# Mutating a minibinder against a Methylocella response regulator receiver protein

The target was a response regulator receiver protein from Methylocella.

Target sequence: MTRAGEPPSKRILIVEDEPFVALSLVDTLSELGFDIAACVADVRGALEVIRREHLDGALLDVRLGSERIDPVAEMLDQRACPFIFTTGLGQADIPPEYANRAILQKPFGTAALVSMLDSVFGR

Starting binder sequence: SKEKKKILEKYLKKVKKVFKEKIKVVKNKEDKEKAKEQFKIFERIFEKQIKKLEKKDSEPMFQILLSILKMAIKYIKKKIAELELELLLN

Modelled complex:
Amino acid sequence: MTRAGEPPSKRILIVEDEPFVALSLVDTLSELGFDIAACVADVRGALEVIRREHLDGALLDVRLGSERIDPVAEMLDQRACPFIFTTGLGQADIPPEYANRAILQKPFGTAALVSMLDSVFGR
Amino acid sequence: SKEKKKILEKYLKKVKKVFKEKIKVVKNKEDKEKAKEQFKIFERIFEKQIKKLEKKDSEPMFQILLSILKMAIKYIKKKIAELELELLLN
């Protein structure tokens, strides 16, 4: 019986344009042992990372200035890559097509983030 | 690798400090001209840090920090533009 160690760290994309929130996510995911593939602030940057990187999950800010997050969520779905929405206004912010998806309302604490990461990414 | 982590933590602490100062300014919006000048100072500080990081390091963790700094500059520029418009209209 080989002891290969724990599975490789899960690679997570962070899509967030508020710098304090992005920094908090980077700190927490790093402490929990996630591998952060990238932290991007717009739809174009997110799509580029999804195109070139293997991802195990993503955290998607619903509001990226005037941009809609829908194209990013659609591409992640096509890749069967799980994701969590982060939102300032809760369910009302969420595109109707994604009403049943995992949501993390800002401001969130570390415990809420950890619980959501475990639930959605299977830690 | 512990030395690189220490350097990264130092940069993250600087970024956090500037964001705390920005949040404080937003909460105390009693002098729009003063707030605008403070945002311009932070913009220059962050641009200087970005130039240093872009020339020094391709490490993945520094790329994340670089992304956060660029987000901060974009946010700061947006706030400056909003304040300039408010000053023109009033």
């Amino acid at each position: 019986m080989t002891r290969a160690g724990e599975p490789p760290s899960k690679r997570i994309l962070i899509v967030e344009d508020e710098p304090f929130v992005a920094l908090s996510l980077v700190d927490t995911l790093s402490e929990l042992g996630f591998d952060i593939a990238a932290c991007v602030a717009d739809v174009r940057g997110a799509l580029e990372v999804i195109r070139r990187e293997h991802l195990d999950g993503a955290l998607l800010d619903v509001r990226l200035g005037s941009e809609r997050i829908d194209p990013v969520a659609e591409m992640l779905d096509q890749r069967a890559c799980p994701f969590i929405f982060t939102t300032g206004l809760g369910q009302a912010d969420i595109p109707p097509e994604y009403a049943n998806r995992a949501i993390l309302q800002k401001p969130f604490g570390t415990a809420a983030l950890v619980s959501m990461l475990d639930s959605v990414f299977g830690r | 690798s512990k030395e690189k982590k220490k350097i990264l933590e130092k940069y993250l602490k600087k970024v956090k400090k500037v964001f705390k100062e920005k949040i404080k300014v937003v909460k105390n919006k009693e002098d729009k001209e003063k707030a605008k000048e403070q945002f311009k100072i932070f913009e220059r500080i962050f641009e200087k840090q970005i130039k240093k990081l872009e020339k020094k390091d391709s490490e993945p963790m520094f790329q994340i920090l670089l992304s956060i700094l660029k987000m901060a500059i974009k946010y700061i520029k947006k706030k400056i533009a909003e304040l300039e418009l408010e000053l023109l209209l009033n």

All structures and binding outcomes here were predicted by computation, and none was measured in an experiment.

## Round 1: I64M

The starting design was the first template, the best design so far against which mutations were judged. In its third helix, I64 rested against target V26 and I36. For mutant I64M, predicted target binding was diminished.

The binder could not be placed reliably, so its new contacts were unknown. Flexible methionine may have fitted this hydrophobic patch less well than compact, branched isoleucine. The template kept I64.

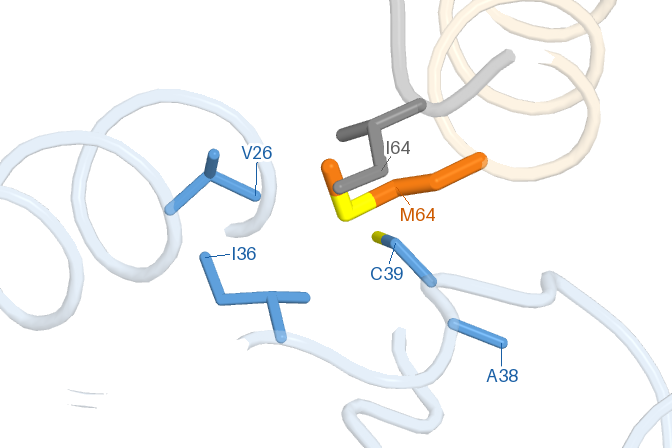
I64M beside target V26, I36, A38 and C39, with the old side chain gray, the new one orange and target residues blue. The close-ups each come from a single predicted structure, whose polar contacts are dashed; the text follows the consensus of the predictions, so the two can differ.

## Round 2: M71F

Binder M71, also in helix 3, lay against target D17, P19, A22, C39 and A41. Here M71F was examined, and modelled binding was diminished by it.

No dependable bound structure emerged. A rigid aromatic ring was perhaps harder to fit against these mostly loop residues than an aliphatic chain. The mutation was dropped.

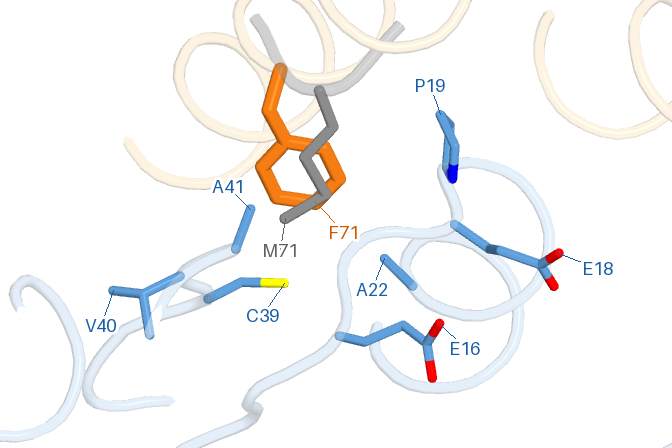
M71F among target P19, A22, C39 and A41.

## Round 3: F19Y/K22E/I68L

In binder helix 1, F19 touched target P19 and F20, while K22 had no steady partner. In helix 3, I68 met target A22, L23 and V26. The predicted interaction with the F19Y/K22E/I68L variant was essentially unaffected.

Y19 kept target F20, L68 kept target A22 and V26, and E22 stayed unengaged. Binder V15 picked up target L23, possibly offsetting the lost contacts. The template did not change.

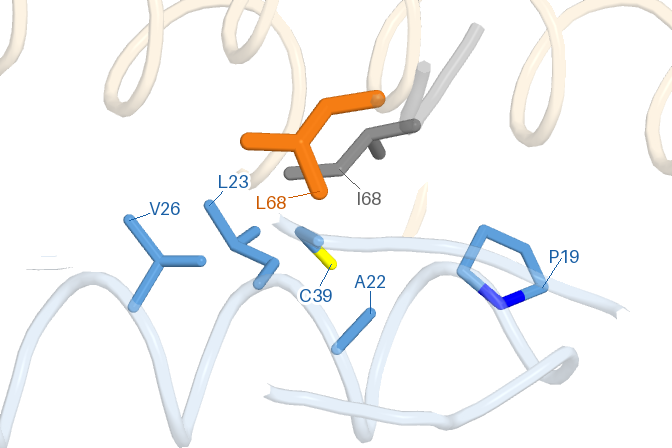
I68L beside target A22, L23 and V26.

## Round 4: L12F/K16N/I64M

L12 and K16, in binder helix 1, both touched target L23, and K16 formed a salt bridge with target D27. Binder I64 sat on target V26 and I36. After L12F/K16N/I64M, the binder was predicted to hold the target more loosely than the template did.

Its position was too uncertain to read contacts from, and the set was discarded. I64M had been unfavorable alone, so the result said little about the other mutations.

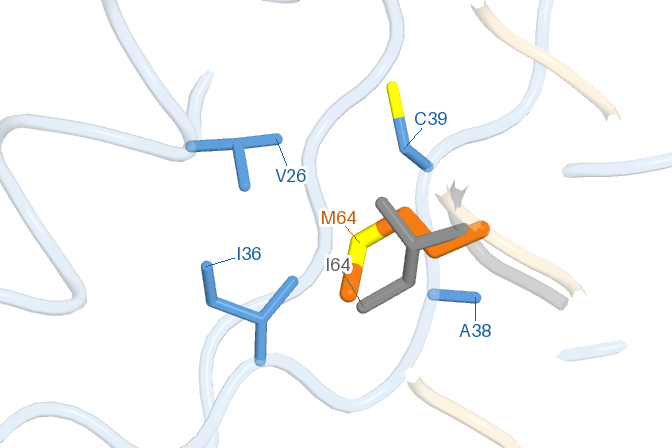
I64M with target V26, I36, A38 and C39.

## Round 5: Y75W

Binder Y75, in helix 3, leaned on target P19. For mutant Y75W, computed target binding was greatly enhanced.

W75 retained target P19 and also reached F20. Aromatic faces pack well against proline, and the larger indole probably covered both neighbors where tyrosine could not. This variant became the template.

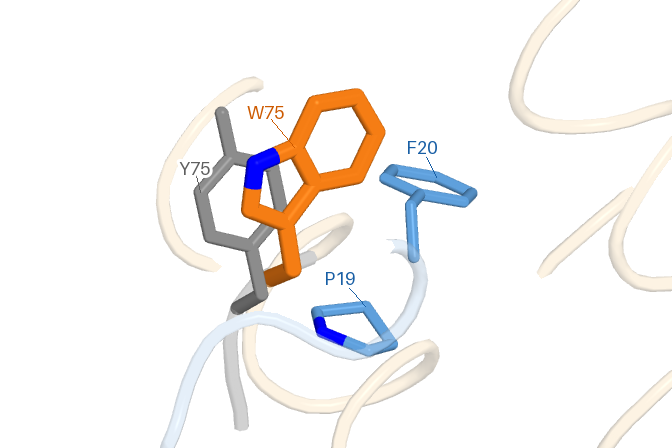
Y75W next to target P19 and F20.

## Round 6: K5D/E9S/K16N

In the template's first helix, K5 had no steady contact, E9 lay near the like-charged target D27, and K16 now touched target F20. When K5D/E9S/K16N was examined, predicted binding was diminished.

D5 and S9 were unengaged, and N16 only grazed target F20 and L23. Binder V15, M61 and I68 lost target F20, V26 and P19, respectively. Lost packing may have outweighed any relief of charge repulsion, and the set was not kept.

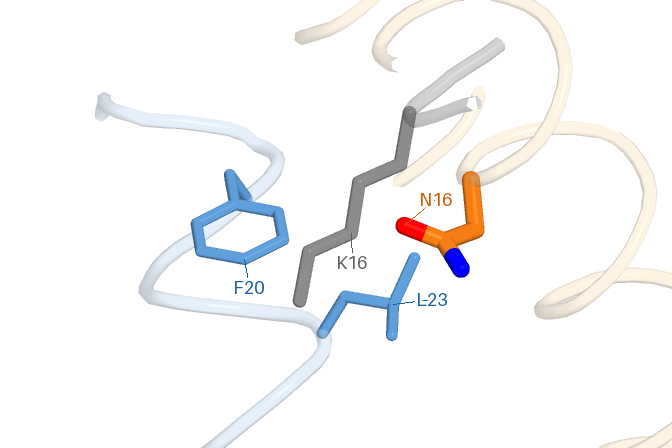
K16N near target F20 and L23, with the old binder laid onto the new pose.

## Round 7: L12I/M71G/W75V

Binder L12 touched target L23, M71 spanned target D17, P19, C39 and A41, and W75 covered target P19 and F20. The modelled interaction with the L12I/M71G/W75V variant suffered severely.

No trustworthy complex was obtained. Glycine has no side chain and valine is far smaller than tryptophan, so much of the packing around target P19 presumably vanished, although no mutation was isolated. The template stood.

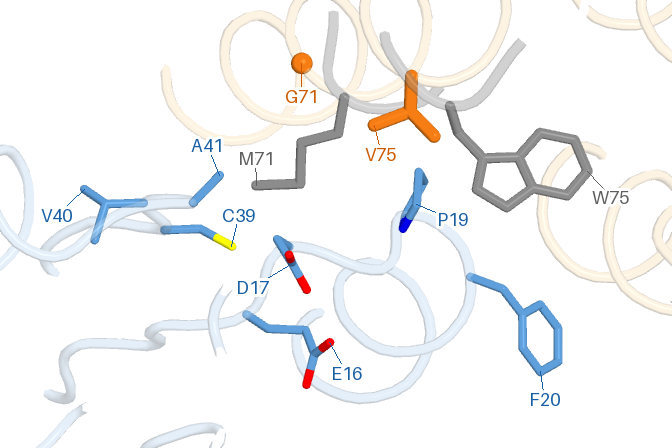
M71G and W75V with target D17, P19, F20, C39 and A41.

## Round 8: K16M/M71I

Binder K16 rested on target F20, and M71 on target D17, P19, C39 and A41. After K16M/M71I, the binder was expected to hold the target far more tightly than the template did.

M16 reached target P19, F20 and L23, while I71 kept methionine's partners and added target V40. Binder K13 now met target L23 and formed a salt bridge with D27, though binder L12, V15 and M61 lost contacts. Better hydrophobic fit and the new charge pair may both have helped, and neither mutation could be credited alone. Both entered the template.

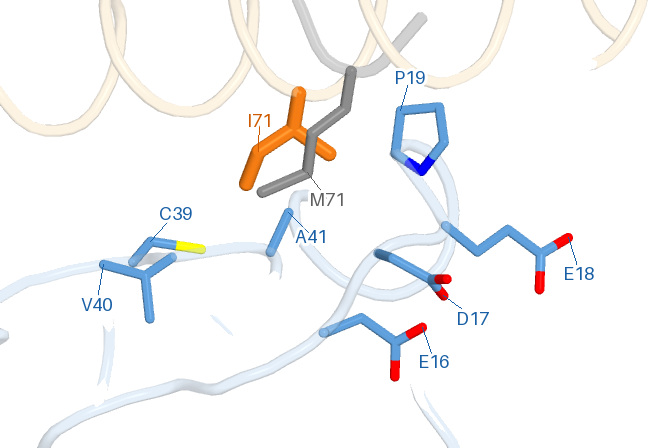
M71I among target D17, P19, C39, V40 and A41.

## Round 9: K13E

K13, in binder helix 1, lay against target L23 and paired with target D27. For mutant K13E, predicted target binding was sharply diminished.

E13 still touched target L23 but put a negative charge beside D27. Binder M16 lost target L23, and binder I23 lost target F20. Turning attraction into repulsion probably unsettled the helix's packing. The template kept K13.

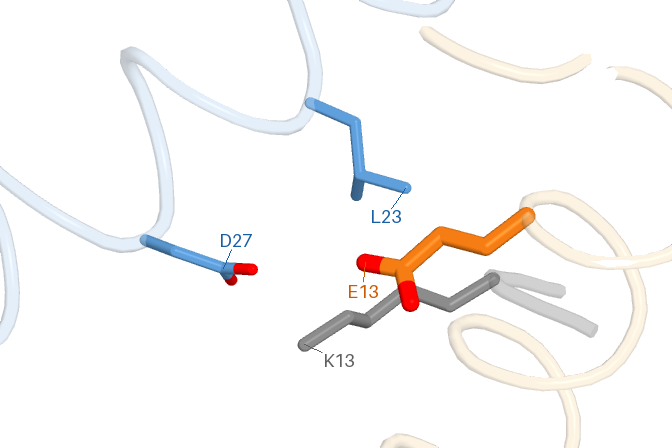
K13E near target L23 and D27, with the old binder laid onto the new pose.

## Round 10: L12M/I68V

Binder L12 only brushed target L23, whereas I68 contacted target A22, L23 and V26. Here L12M/I68V was examined, and computed binding was diminished by it.

M12 found no steady partner, and V68 retained only target L23. Valine is one carbon smaller than isoleucine and likely covered too little of the target helix, though L12M may have contributed. Neither was kept.

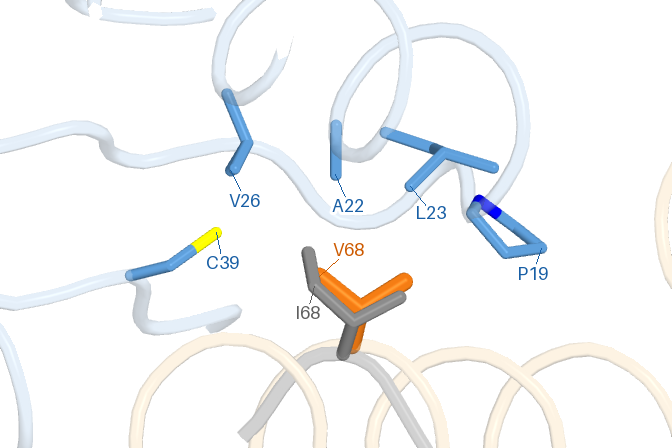
I68V facing target A22, L23 and V26.

## Round 11: F19A/K78M

Binder F19 lay against target F20, while K78, in helix 3, skimmed target D17 and G65. The predicted interaction with the F19A/K78M variant suffered heavily.

Neither new residue engaged the target steadily. Packing also disappeared between binder K13, M16 and I23 and target D27, L23 and F20, respectively. Removing the aromatic ring seemed the likelier cause, but losing a positive charge near target D17 could also have mattered. The pair was discarded.

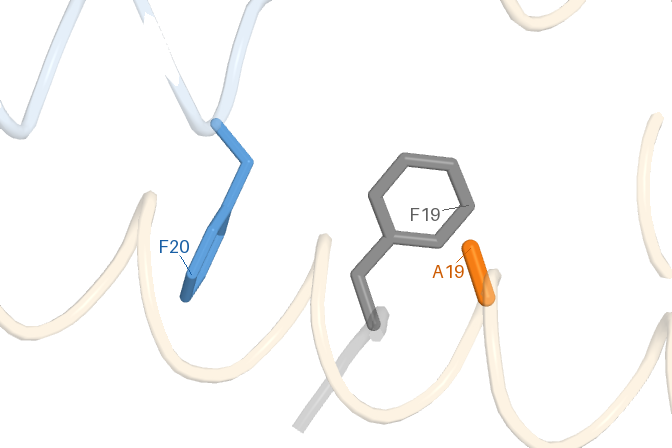
F19A opposite target F20.

## Round 12: I64Q

Binder I64 now nestled against target V26, I36 and A38. After I64Q, the modelled binder held the target far more loosely than the template did.

Q64 still reached target V26 and I36 but lost A38. A polar amide on a hydrophobic patch probably gave up hydrogen bonds to water with little in return. Isoleucine stayed.

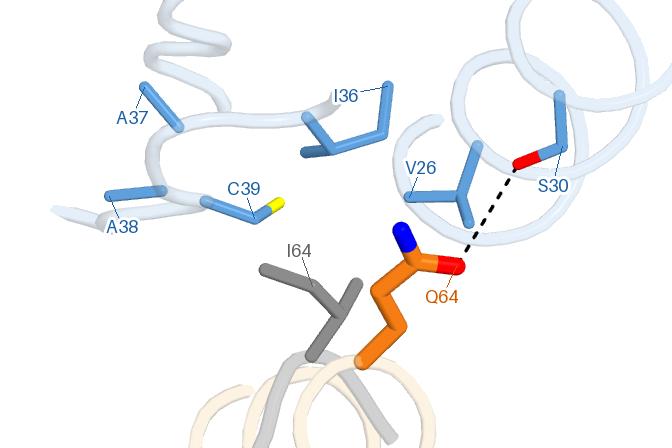
I64Q beside target V26, I36 and A38.

## Round 13: I64L

The same binder isoleucine, on target V26, I36 and A38, was changed to its isomer. For mutant I64L, predicted target binding was diminished.

L64 touched only target I36, and binder S67 lost target C39. Leucine matches isoleucine in size but branches farther from the backbone, which suggested that shape mattered here as well as hydrophobicity. The template was unchanged.

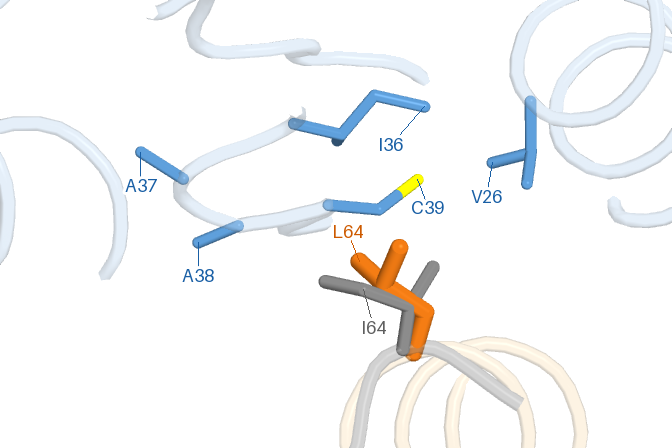
I64L with target V26, I36, A38 and C39.

## Round 14: L12F/M16K/K22L

Binder L12 grazed target L23, M16 touched target P19, F20 and L23, and K22 had no steady contact. When L12F/M16K/K22L was examined, computed binding was enhanced.

F12 lay against target L23 and V26, L22 reached target F20, and binder F19 added target P19 and L23. K16 took over the salt bridge to target D27 as binder K13 lost its contacts. Broader hydrophobic coverage with a charge pair preserved plausibly explained the gain, which belonged to the set as a whole. All three mutations entered the template.

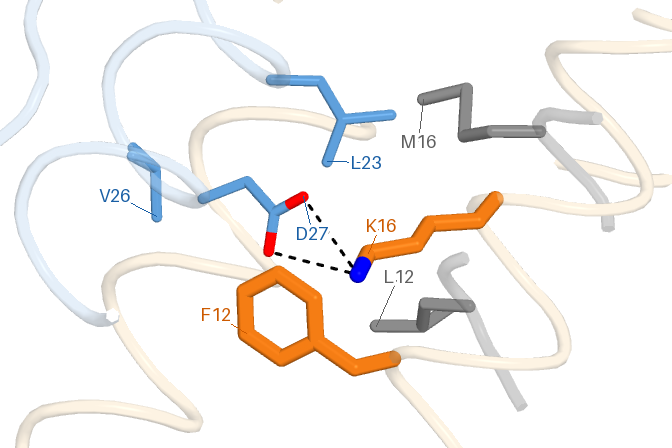
M16K and L12F near target L23, V26 and D27, with the old binder laid onto the new pose.

## Round 15: L22I/I64V/I68F

Binder L22 touched target F20, I64 sat on target V26, I36 and A38, and I68 met target L23 and V26. The modelled interaction with the L22I/I64V/I68F variant suffered greatly.

I22 kept target F20, V64 retained only target I36, and F68 lay on target P19, A22 and L23. Binder K16 gained target L23, while binder A72 lost target P19. Both mutated helix 3 positions had let go of target V26, a possible source of the decline. The set was dropped.

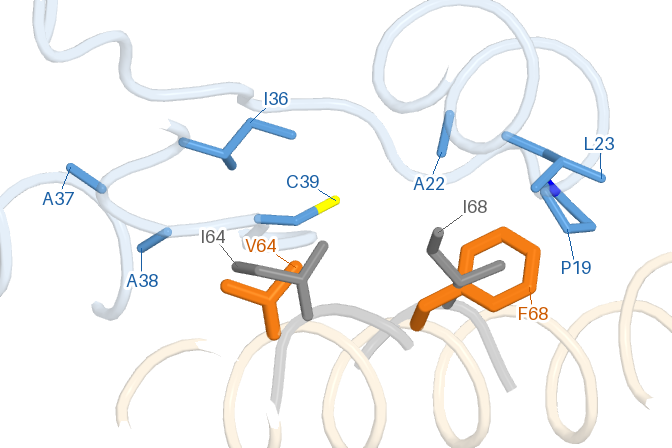
I64V and I68F with target P19, A22, L23 and I36.

## Round 16: M61L/S67E/I71W

Along binder helix 3, M61 brushed target V26 and S30, S67 touched target C39, and I71 contacted target D17, P19, C39 and A41. After M61L/S67E/I71W, the binder was predicted to hold the target much more loosely than the template did.

L61 met target S30, E67 had no steady partner, and W71 spread across target E16 through P19, A22 and A41 but left C39. Binder F12 and V15 gained target D27 and L23, respectively, while I64 lost target A38. Despite its wide reach, tryptophan may have been too bulky, and glutamate may have suited this acidic region poorly. None was carried forward.

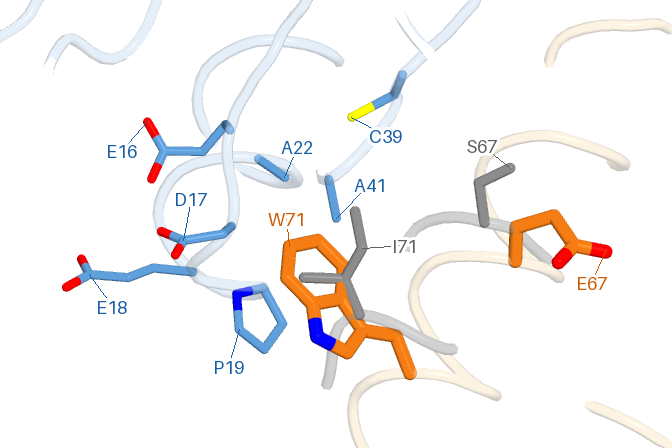
I71W and S67E near target E16, D17, E18, P19 and C39.

## Round 17: K16S/V26K/K78E

Binder K16 paired with target D27, the binder's own V26 in helix 1 grazed target F20, and K78 skimmed target D17. For mutant K16S/V26K/K78E, expected target binding was diminished.

S16 and K26 only brushed target L23 and F20, respectively, and E78 was unengaged, though binder V15 gained target L23. Losing the salt bridge was a plausible cost, as was the charge reversal near target D17. The template stood.

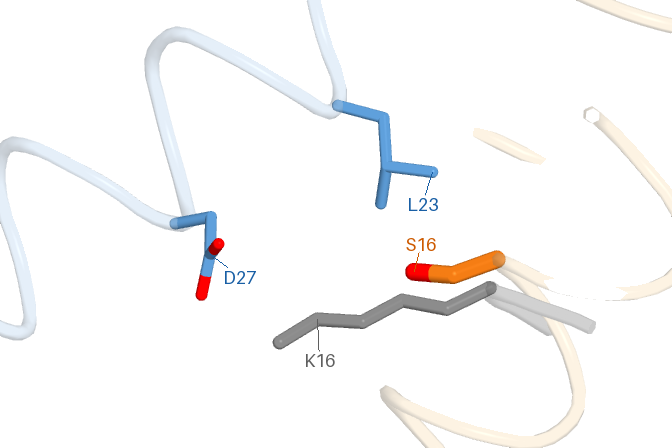
K16S beside target L23 and D27.

## Round 18: F19I

Binder F19 spanned target P19, F20 and L23. Here F19I was examined, and predicted binding was diminished by it.

I19 kept target P19 and F20 but lost L23, which binder K16 picked up. Binder L22 and W75 both lost target F20, suggesting that the phenyl ring had helped organize the packing around it. F19 was retained.

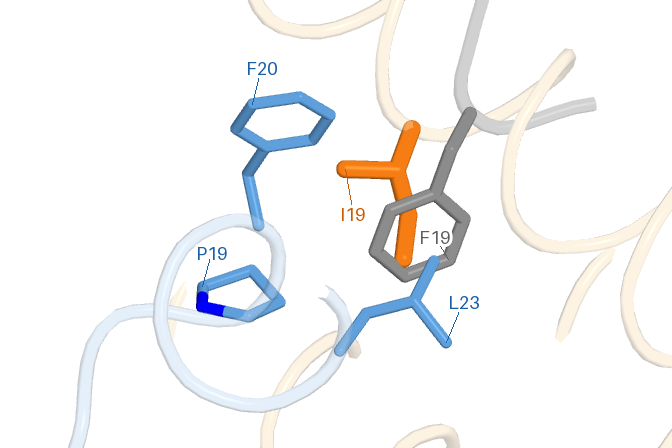
F19I facing target P19, F20 and L23.

## Round 19: F12Y

Binder F12 rested on target L23 and V26. The computed interaction with the F12Y variant was largely unaffected.

Y12 kept those partners and added a hydrogen bond to target D27. That bond may merely have repaid the cost of displacing water from the polar groups. The template kept F12.

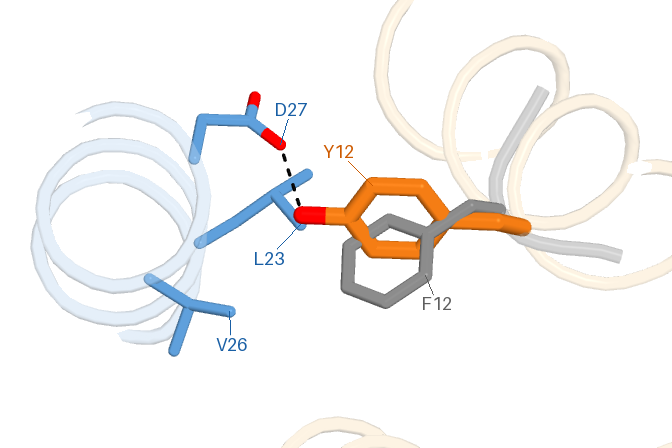
F12Y next to target L23, V26 and D27.

## The final design: L12F/K22L/M71I/Y75W

The best design came from round 14 and was predicted to bind far better than the start, with a confidently modelled interface. Its position 16 had returned to the original lysine.

Final binder sequence: SKEKKKILEKYFKKVKKVFKELIKVVKNKEDKEKAKEQFKIFERIFEKQIKKLEKKDSEPMFQILLSILKIAIKWIKKKIAELELELLLN

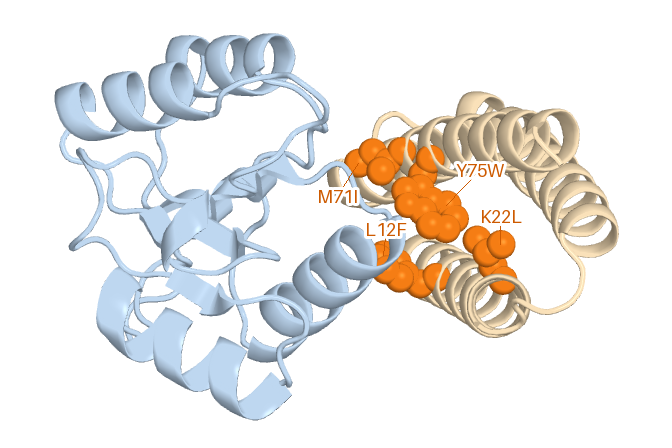
The whole final complex, with the target pale blue, the binder pale orange and the L12F/K22L/M71I/Y75W side chains as orange spheres.

## What this target wants from a binder

The predictions favored two binder helices covering target P19, F20, L23 and V26 and the neighboring loop from I36 to A41. On helix 3, they favored isoleucine at 64, a medium-sized aliphatic residue such as isoleucine at 68 and 71, and tryptophan at 75 across target P19 and F20. The small binder residues S67 and A72 completed that face.

On helix 1, they favored an aromatic ring at 19, accepted phenylalanine or tyrosine at 12, and placed binder L22 and I23 against target F20. A lysine within reach of target D27, from binder position 13 or 16, supplied a salt bridge.

The clearest things to avoid were acid at binder position 13, methionine, leucine or especially glutamine at 64, phenylalanine at 71, and loss of the ring at 19. Shrinking 68, 71 or 75, or introducing E67 or W71, also looked unfavorable in the predictions, though these were tried only alongside other mutations.